Nanobody variants against an Endozoicomonas HPt domain-containing protein

The target is an HPt domain-containing protein from Endozoicomonas, and the sequence used here may be a single domain of it. The binding site is largely helical, with exposed leucine, isoleucine and methionine side chains next to polar and charged ones.

Target sequence: MIDLGNLQQLTEGDAPLMKTLLDEFLNTTEEDLKCLDTAVEHEKSSEIASLAHRIKGSSMIVGASQLIQLTTELEEAGKQAENDKFSALLSDIRKCYNGVSEAIRNL

Starting nanobody (VHH): QLQLVESGGGLVQAGGSLRLSCTASGSTFPMGWFRQGPGKEREFVASINSSGTAIYYVDSVKGRFTISRDNAKNTLYLQMNSLKSEDTAVYYCAAVTIDDAQLSKHWGKGTRVTVSS

Structure prediction before any mutation:
Amino acid sequence: MIDLGNLQQLTEGDAPLMKTLLDEFLNTTEEDLKCLDTAVEHEKSSEIASLAHRIKGSSMIVGASQLIQLTTELEEAGKQAENDKFSALLSDIRKCYNGVSEAIRNL
Amino acid sequence: QLQLVESGGGLVQAGGSLRLSCTASGSTFPMGWFRQGPGKEREFVASINSSGTAIYYVDSVKGRFTISRDNAKNTLYLQMNSLKSEDTAVYYCAAVTIDDAQLSKHWGKGTRVTVSS
């Protein structure tokens, strides 16, 4: 579900710094998902691609491979204005994020 | 290139107070304070996320030190109260940046704090 290897290497085993960075991931991704809800509702395909790209980058930091895959798909759909894919991909992303966030909070 | 500049260090008597500042050249990111005492390894002191909503301290400073930030000024603070001789160290500002999914930890040059008994 997640792979904290990059964070563990960066933080050098400093648990409070690790927690700070995990909280940063959760807070920024939750804000991006709120913005993504609105962008999908209004079919703003360019904004959807940009938000998906941001979430993808944050997901790489926590090694959330399924979230990386889904946000890559949404980014591409946004670039191609494939509006019929947005709601389903967002639903899958939120389900995946719920699992990732629960895993982080149970550490 | 991110630059971090600490200030506010100096000589203070035990029980006294100091406020450290760290000015960053750039946008908002998670930040923290570390310190290295004489003959010791560098240790974590406090951290704060980019929005200021998540804050952590090493146990030895809880209740005495307060980390805060002013994002309009790109400045990180450490208010140090009830200082002890064991707080004597070079204090370093740190920031973590994320570019193209790559994490980078950045350090300032440090500011010296000496607590006399």

Residues are numbered sequentially along each chain, without an antibody numbering scheme. All structures and binding effects described here are computed, and confirming them would take experiments.

In the starting model, binder V96, I98, A101 and L103 cover a mostly nonpolar surface that includes target L10, L21, M60 and I61. Binder S47, Y56 and S50 hydrogen bond to target T20, D23 and E24, respectively. Every change is made in the binder, and each variant is built on and compared with the incumbent, the best design up to that point.

The first variant combines S47G, S51K and L103V, and predicted binding is greatly reduced. In the incumbent, S47 hydrogen bonds to target T20, S51 grazes target N27, and L103 lies against target L7, L10 and I61. Glycine removes the hydroxyl, valine shortens the nonpolar reach, and lysine adds a charge at the rim. Any of these could matter, but the variant cannot be placed reliably on the target, so its contacts are unknown.

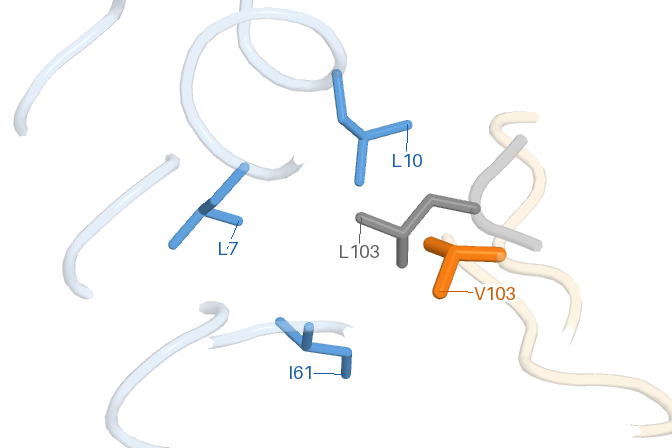
L103V is shown with the old side chain in gray, the new one in orange, and target L7, L10 and I61 in blue. In every panel, a dashed line is a polar contact in that particular model; the text counts only contacts that most of the models share.

With P30W, A101L and S104R, predicted binding is improved. Proline at binder position 30 touches target L21 and E24, whereas tryptophan spreads over L17, T20 and L21 and hydrogen bonds to T20. Its neighbor F29 now settles against target L21, E24 and F25. Binder L101 keeps the contact with target M60 and exchanges G57 for K56, while position 104 only brushes target L10 either way. The added nonpolar burial plausibly outweighs the loss of the S47 hydrogen bond and of the contact between binder A54 and target D23, though no single change can be credited. All three carry forward in the new incumbent.

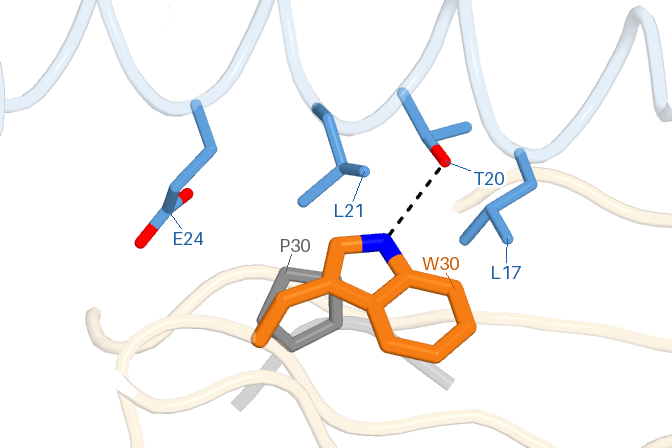
P30W is shown with target L17, T20, L21 and E24.

A variant carrying S47G, L101N and R104S is expected to be a much weaker binder. No dependable bound structure emerges. Binder S47 and R104 make only marginal contact in the incumbent, so suspicion falls on putting a polar amide where L101 rests on target K56 and M60. That remains an inference, especially as S47G also appears in the first variant.

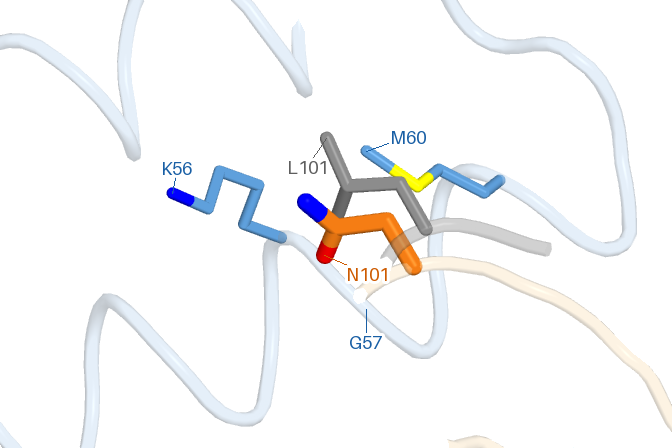
L101N is shown beside target K56, G57 and M60.

Together, V96L, I98Q and K105R are expected to hurt badly. In the incumbent, V96 sits against target L10 and L21, and I98 covers target G57, S58 and I61. Binder K105 lies along target L10, hydrogen bonds to its backbone and forms a salt bridge with target E12. Leucine may crowd the first site and glutamine may be too polar for the second, but the variant's placement is too uncertain to tell.

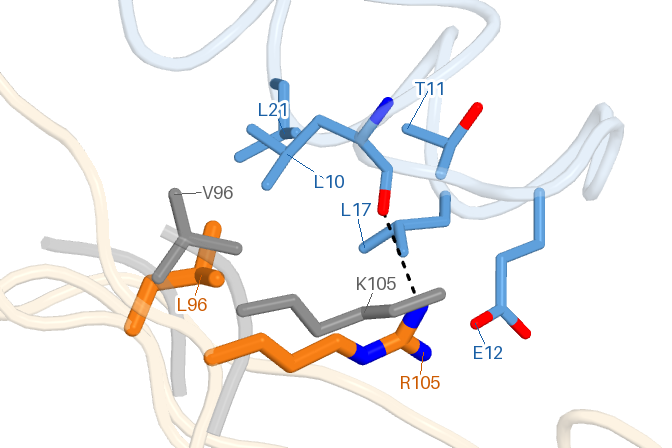
K105R and V96L appear with target L10, T11, E12, L17 and L21.

S50E alone greatly reduces predicted binding. Binder S50 hydrogen bonds to target E24 through both backbone and side chain. Glutamate replaces a small hydrogen bond donor with a longer, negatively charged group next to another carboxylate. Repulsion and the lost hydroxyl are likely causes, although there is no reliable model of this complex to show it.

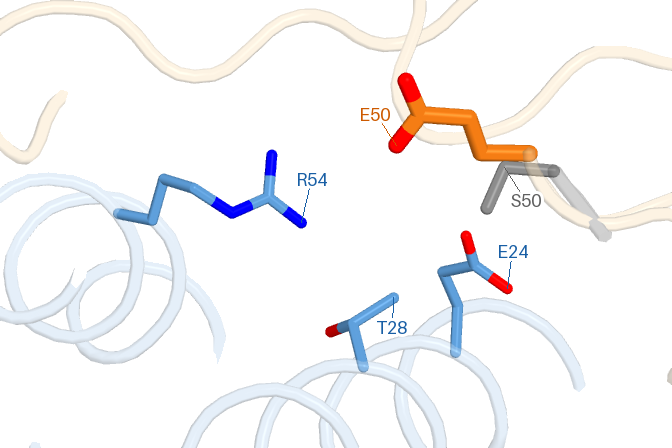
S50E is shown near target E24, T28 and R54, with the variant laid onto the earlier design's pose.

When F29L, L101D and K105L are combined, predicted binding is again greatly reduced. The incumbent's F29 ring contacts target L21, E24, F25, T28 and I61, a broad surface that leucine may fill less well. Aspartate at binder position 101 puts a charge by target M60, and leucine at 105 cannot make lysine's polar bonds. The variant has no well-defined binding position, and this result alone cannot separate the three effects.

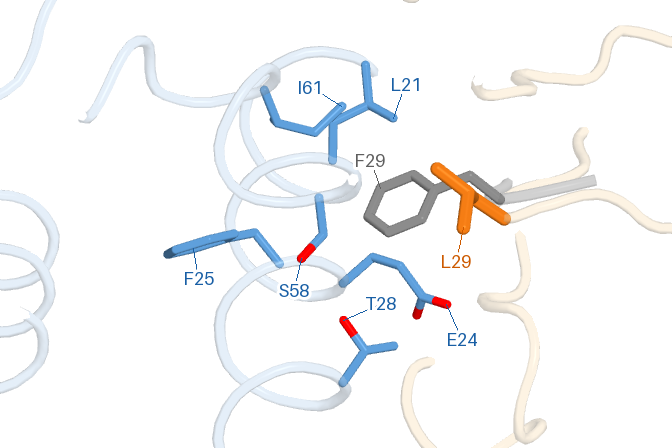
F29L is overlaid on the earlier design's pose, among target L21, E24, F25, T28, S58 and I61.

On its own, K105L is expected to help. Leucine gives up the salt bridge to target E12 and the hydrogen bond to the L10 backbone but stays against L10. Elsewhere, binder L103 gains contact with target L10 and M60, and binder F44 with target T20. Exposed salt bridges often contribute little because water competes for both partners, so nonpolar coverage may be worth more here. The result also points to F29L, L101D or both as the trouble in the preceding variant. K105L joins the incumbent.

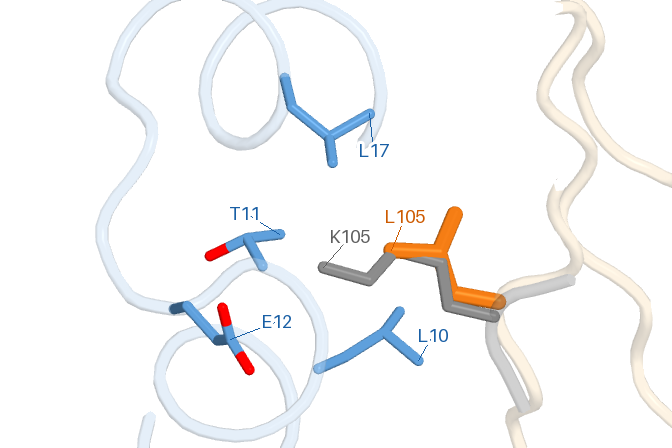
K105L is shown with target L10, T11, E12 and L17.

The W30T variant is expected to be a weaker binder. Threonine still touches target T20 and L21 and adds hydrogen bonds to E24, but it loses L17 and tryptophan's hydrogen bond to T20. Binder F29 also leaves target L21 and S58, and binder F44 leaves T20. New hydrogen bonds from binder S47 to target T20 and from binder T53 to target N27 apparently do not make up for the lost packing.

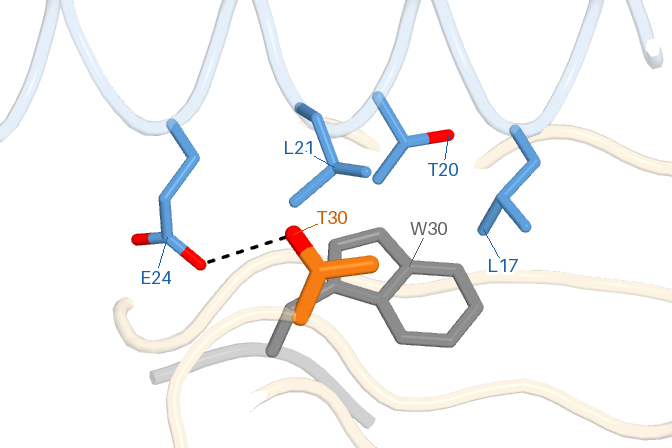
W30T appears alongside target L17, T20, L21 and E24.

Predicted binding is sharply reduced by N49T, V96I and L101F. In the incumbent, N49 scarcely reaches target E24, V96 contacts target L10 and L21, and L101 contacts target K56 and M60. The changes at 96 and 101 keep nonpolar character but add bulk, so shape may be limiting. Without a trustworthy bound model, that explanation is tentative.

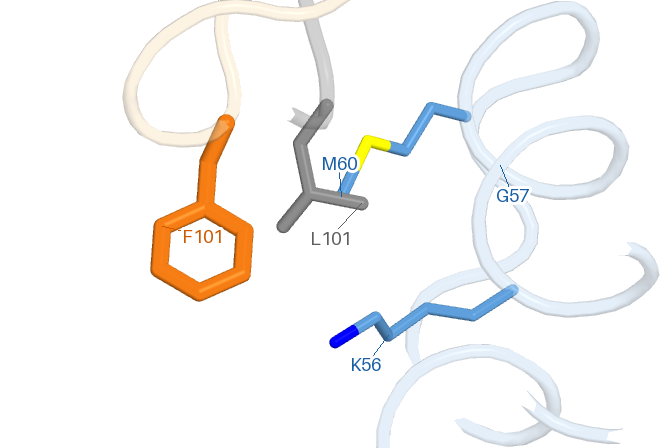
L101F is shown next to target K56, G57 and M60.

The combination of F29A, N49R and S50N is expected to hurt severely. Alanine removes the ring that now spans target L21, E24, S58 and I61. The other changes put larger side chains where binder N49 and S50 lightly touch target E24. A gap at position 29 is a plausible cause, but so is crowding near E24, and the variant finds no convincing bound arrangement.

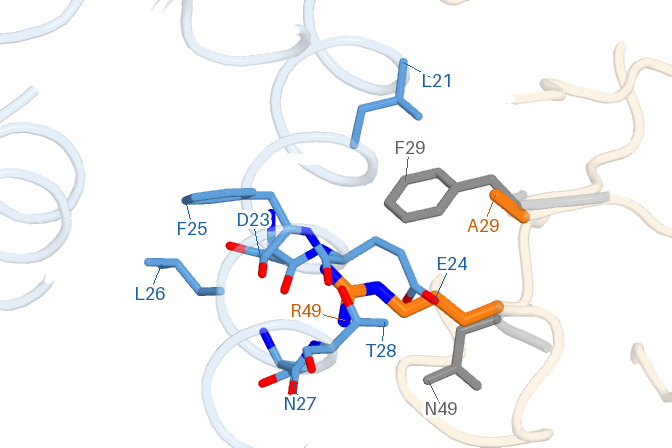
N49R and F29A are laid onto the earlier design's pose, near target residues including L21, D23, E24, F25, N27 and T28.

With W30A, Q102K and R104S, the nanobody is expected to be a far weaker binder. Alanine keeps target L21 and makes a backbone hydrogen bond to E24, but loses L17 and T20. Binder F29 also comes away from target L21, S58 and I61, although binder S47 regains T20 and F44 gains target D14. Binder position 102 has no steady contact before or after, and 104 stays marginal. As with W30T, the pattern suggests that tryptophan helps seat F29 as well as making its own contacts.

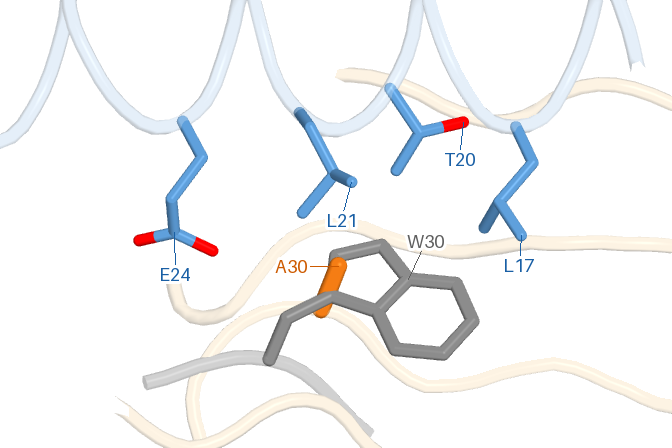
W30A is shown against target L17, T20, L21 and E24.

N49T, A54S and L103P together improve predicted binding. Binder T49 rests against target E24, which asparagine only grazed. Position 54 stays at the fringe by target N27, and P103 touches target L10, M60 and I61 just as leucine did. Proline may steady the binding loop by restricting its backbone, but the contacts change too little to explain the gain or assign it to one change. This variant becomes the incumbent.

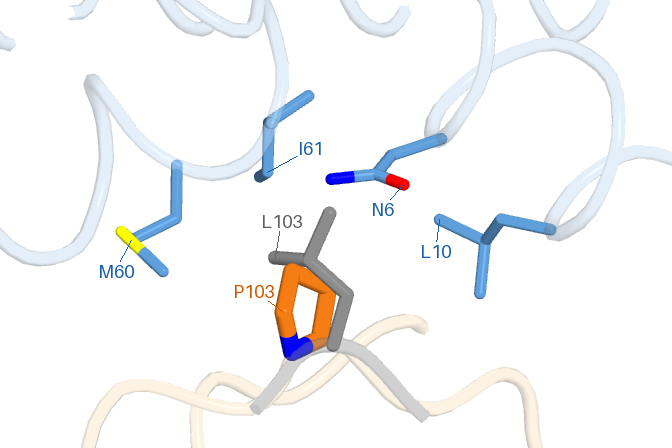
L103P is shown with target N6, L10, M60 and I61.

The single change W30Y greatly reduces predicted binding. Tyrosine still covers target L17, T20 and L21, but the hydrogen bond to T20 disappears, and binder Y56 loses contact with target K19. An aromatic ring alone seems insufficient, and the indole may be suited to packing and donating a hydrogen bond at once. Tyrosine also gains none of the substitute bonds seen with threonine, though these modest contact differences only partly explain so large an effect.

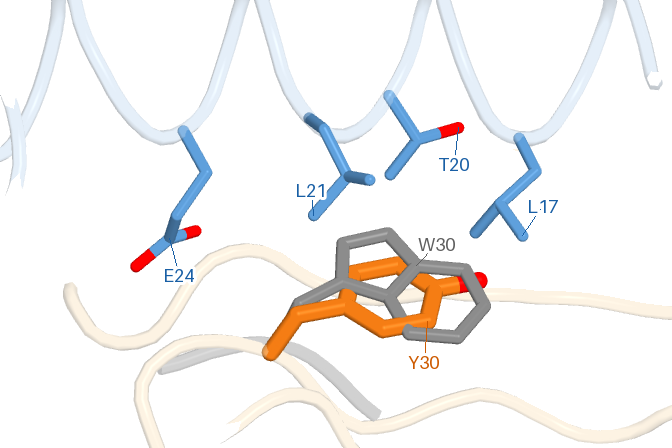
W30Y appears with target L17, T20, L21 and E24.

Combining T49I, Y56N and L101D is expected to hurt a great deal. The incumbent's Y56 lies along target K19, T20 and D23 and hydrogen bonds to D23, whereas asparagine bonds to E24 instead. Binder position 49 moves from target E24 to T28, and D101 keeps target M60 but loses K56 despite their opposite charges. The whole nanobody shifts, taking its F29 off target L21, E24 and F25. New contacts around target G57, M60 and I61 do not appear to compensate.

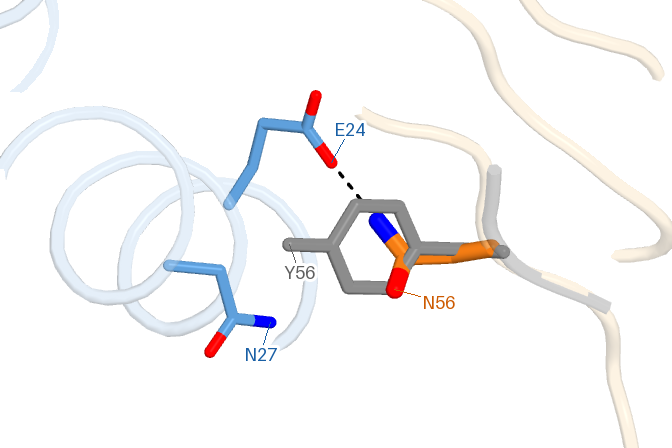
Y56N is shown near target E24 and N27, with the old binder laid onto the new pose.

After S51T, T53H and L105W, predicted binding is essentially unchanged. Binder W105 keeps leucine's contacts with target L10 and L17 and adds a hydrogen bond to the L10 backbone. Binder T51 and T49 engage target N27, while H53 stays peripheral. These and other gains may be offset as binder F44, V96 and P103 lose target P16, L21 and M60, respectively. The incumbent is retained.

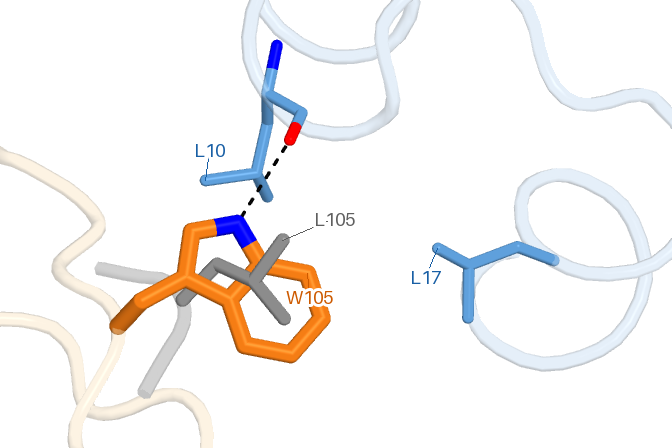
L105W is shown beside target L10 and L17.

A variant with W30V, I48H and T49Y is expected to be a much weaker binder. Valine keeps none of tryptophan's contacts with target L17, T20 and L21, and binder position 48 loses its faint touch on target E24. Binder Y49 leaves E24 to lie against target R54 and hydrogen bond to S58. The nanobody adopts a different orientation, perhaps because it has lost the tryptophan while gaining bulk at position 49.

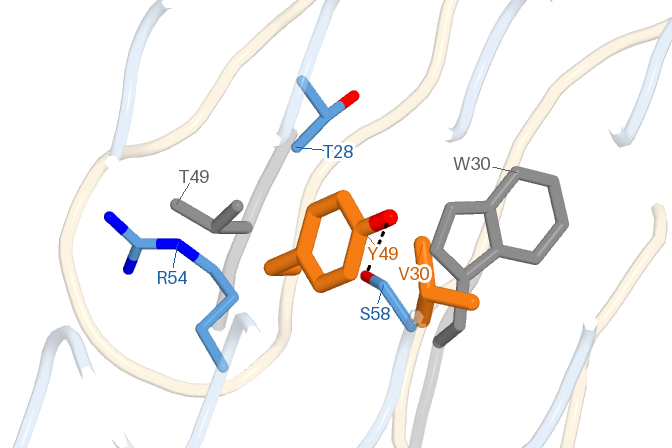
T49Y and W30V are shown with target T28, R54 and S58, with the old binder laid onto the new pose.

The best design overall carries P30W, N49T, A54S, A101L, L103P, S104R and K105L. Its predicted binding is greatly improved over the start, and its interface is modelled with confidence.

Final nanobody: QLQLVESGGGLVQAGGSLRLSCTASGSTFWMGWFRQGPGKEREFVASITSSGTSIYYVDSVKGRFTISRDNAKNTLYLQMNSLKSEDTAVYYCAAVTIDDLQPRLHWGKGTRVTVSS

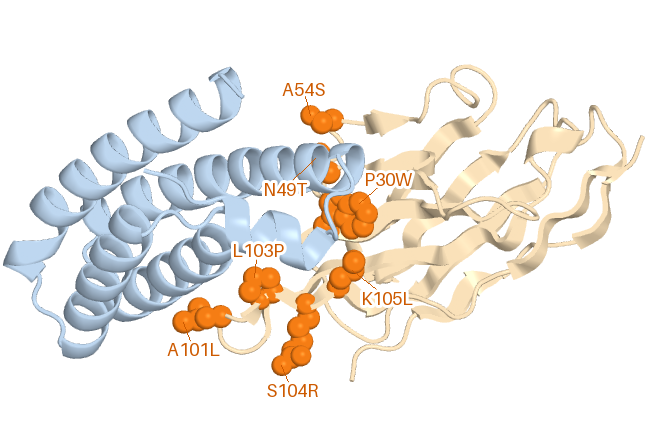
The final complex is shown with the target in pale blue, the binder in pale orange, and side chains that differ from the start as orange spheres.

The predictions favor a binder with an aromatic pair at the center of this site. Binder W30 covers target L17, T20 and L21 and hydrogen bonds to T20, and neither threonine nor tyrosine substitutes for it. Binder F29 bridges from target L21, E24 and F25 to S58 and I61, although its replacements appear only alongside other changes. Around this pair, the models favor nonpolar side chains: binder V96 and L105 by target L10, I98 over target G57, S58 and I61, and L101 and P103 by target M60. At position 105, leucine is preferred to a salt-bridging lysine, and tryptophan appears tolerated. Along the polar edge, the favored design keeps Y56 bonded to target D23, with the small hydroxyl-bearing T49 and S50 against target E24.

The clearest things to avoid, by these predictions, are replacing binder W30 and placing an acid at position 50. Smaller residues at 29, added bulk at 96, polar residues at 98 or 101, phenylalanine at 101 and loss of Y56 also warrant caution, though the evidence against each comes only from combined changes.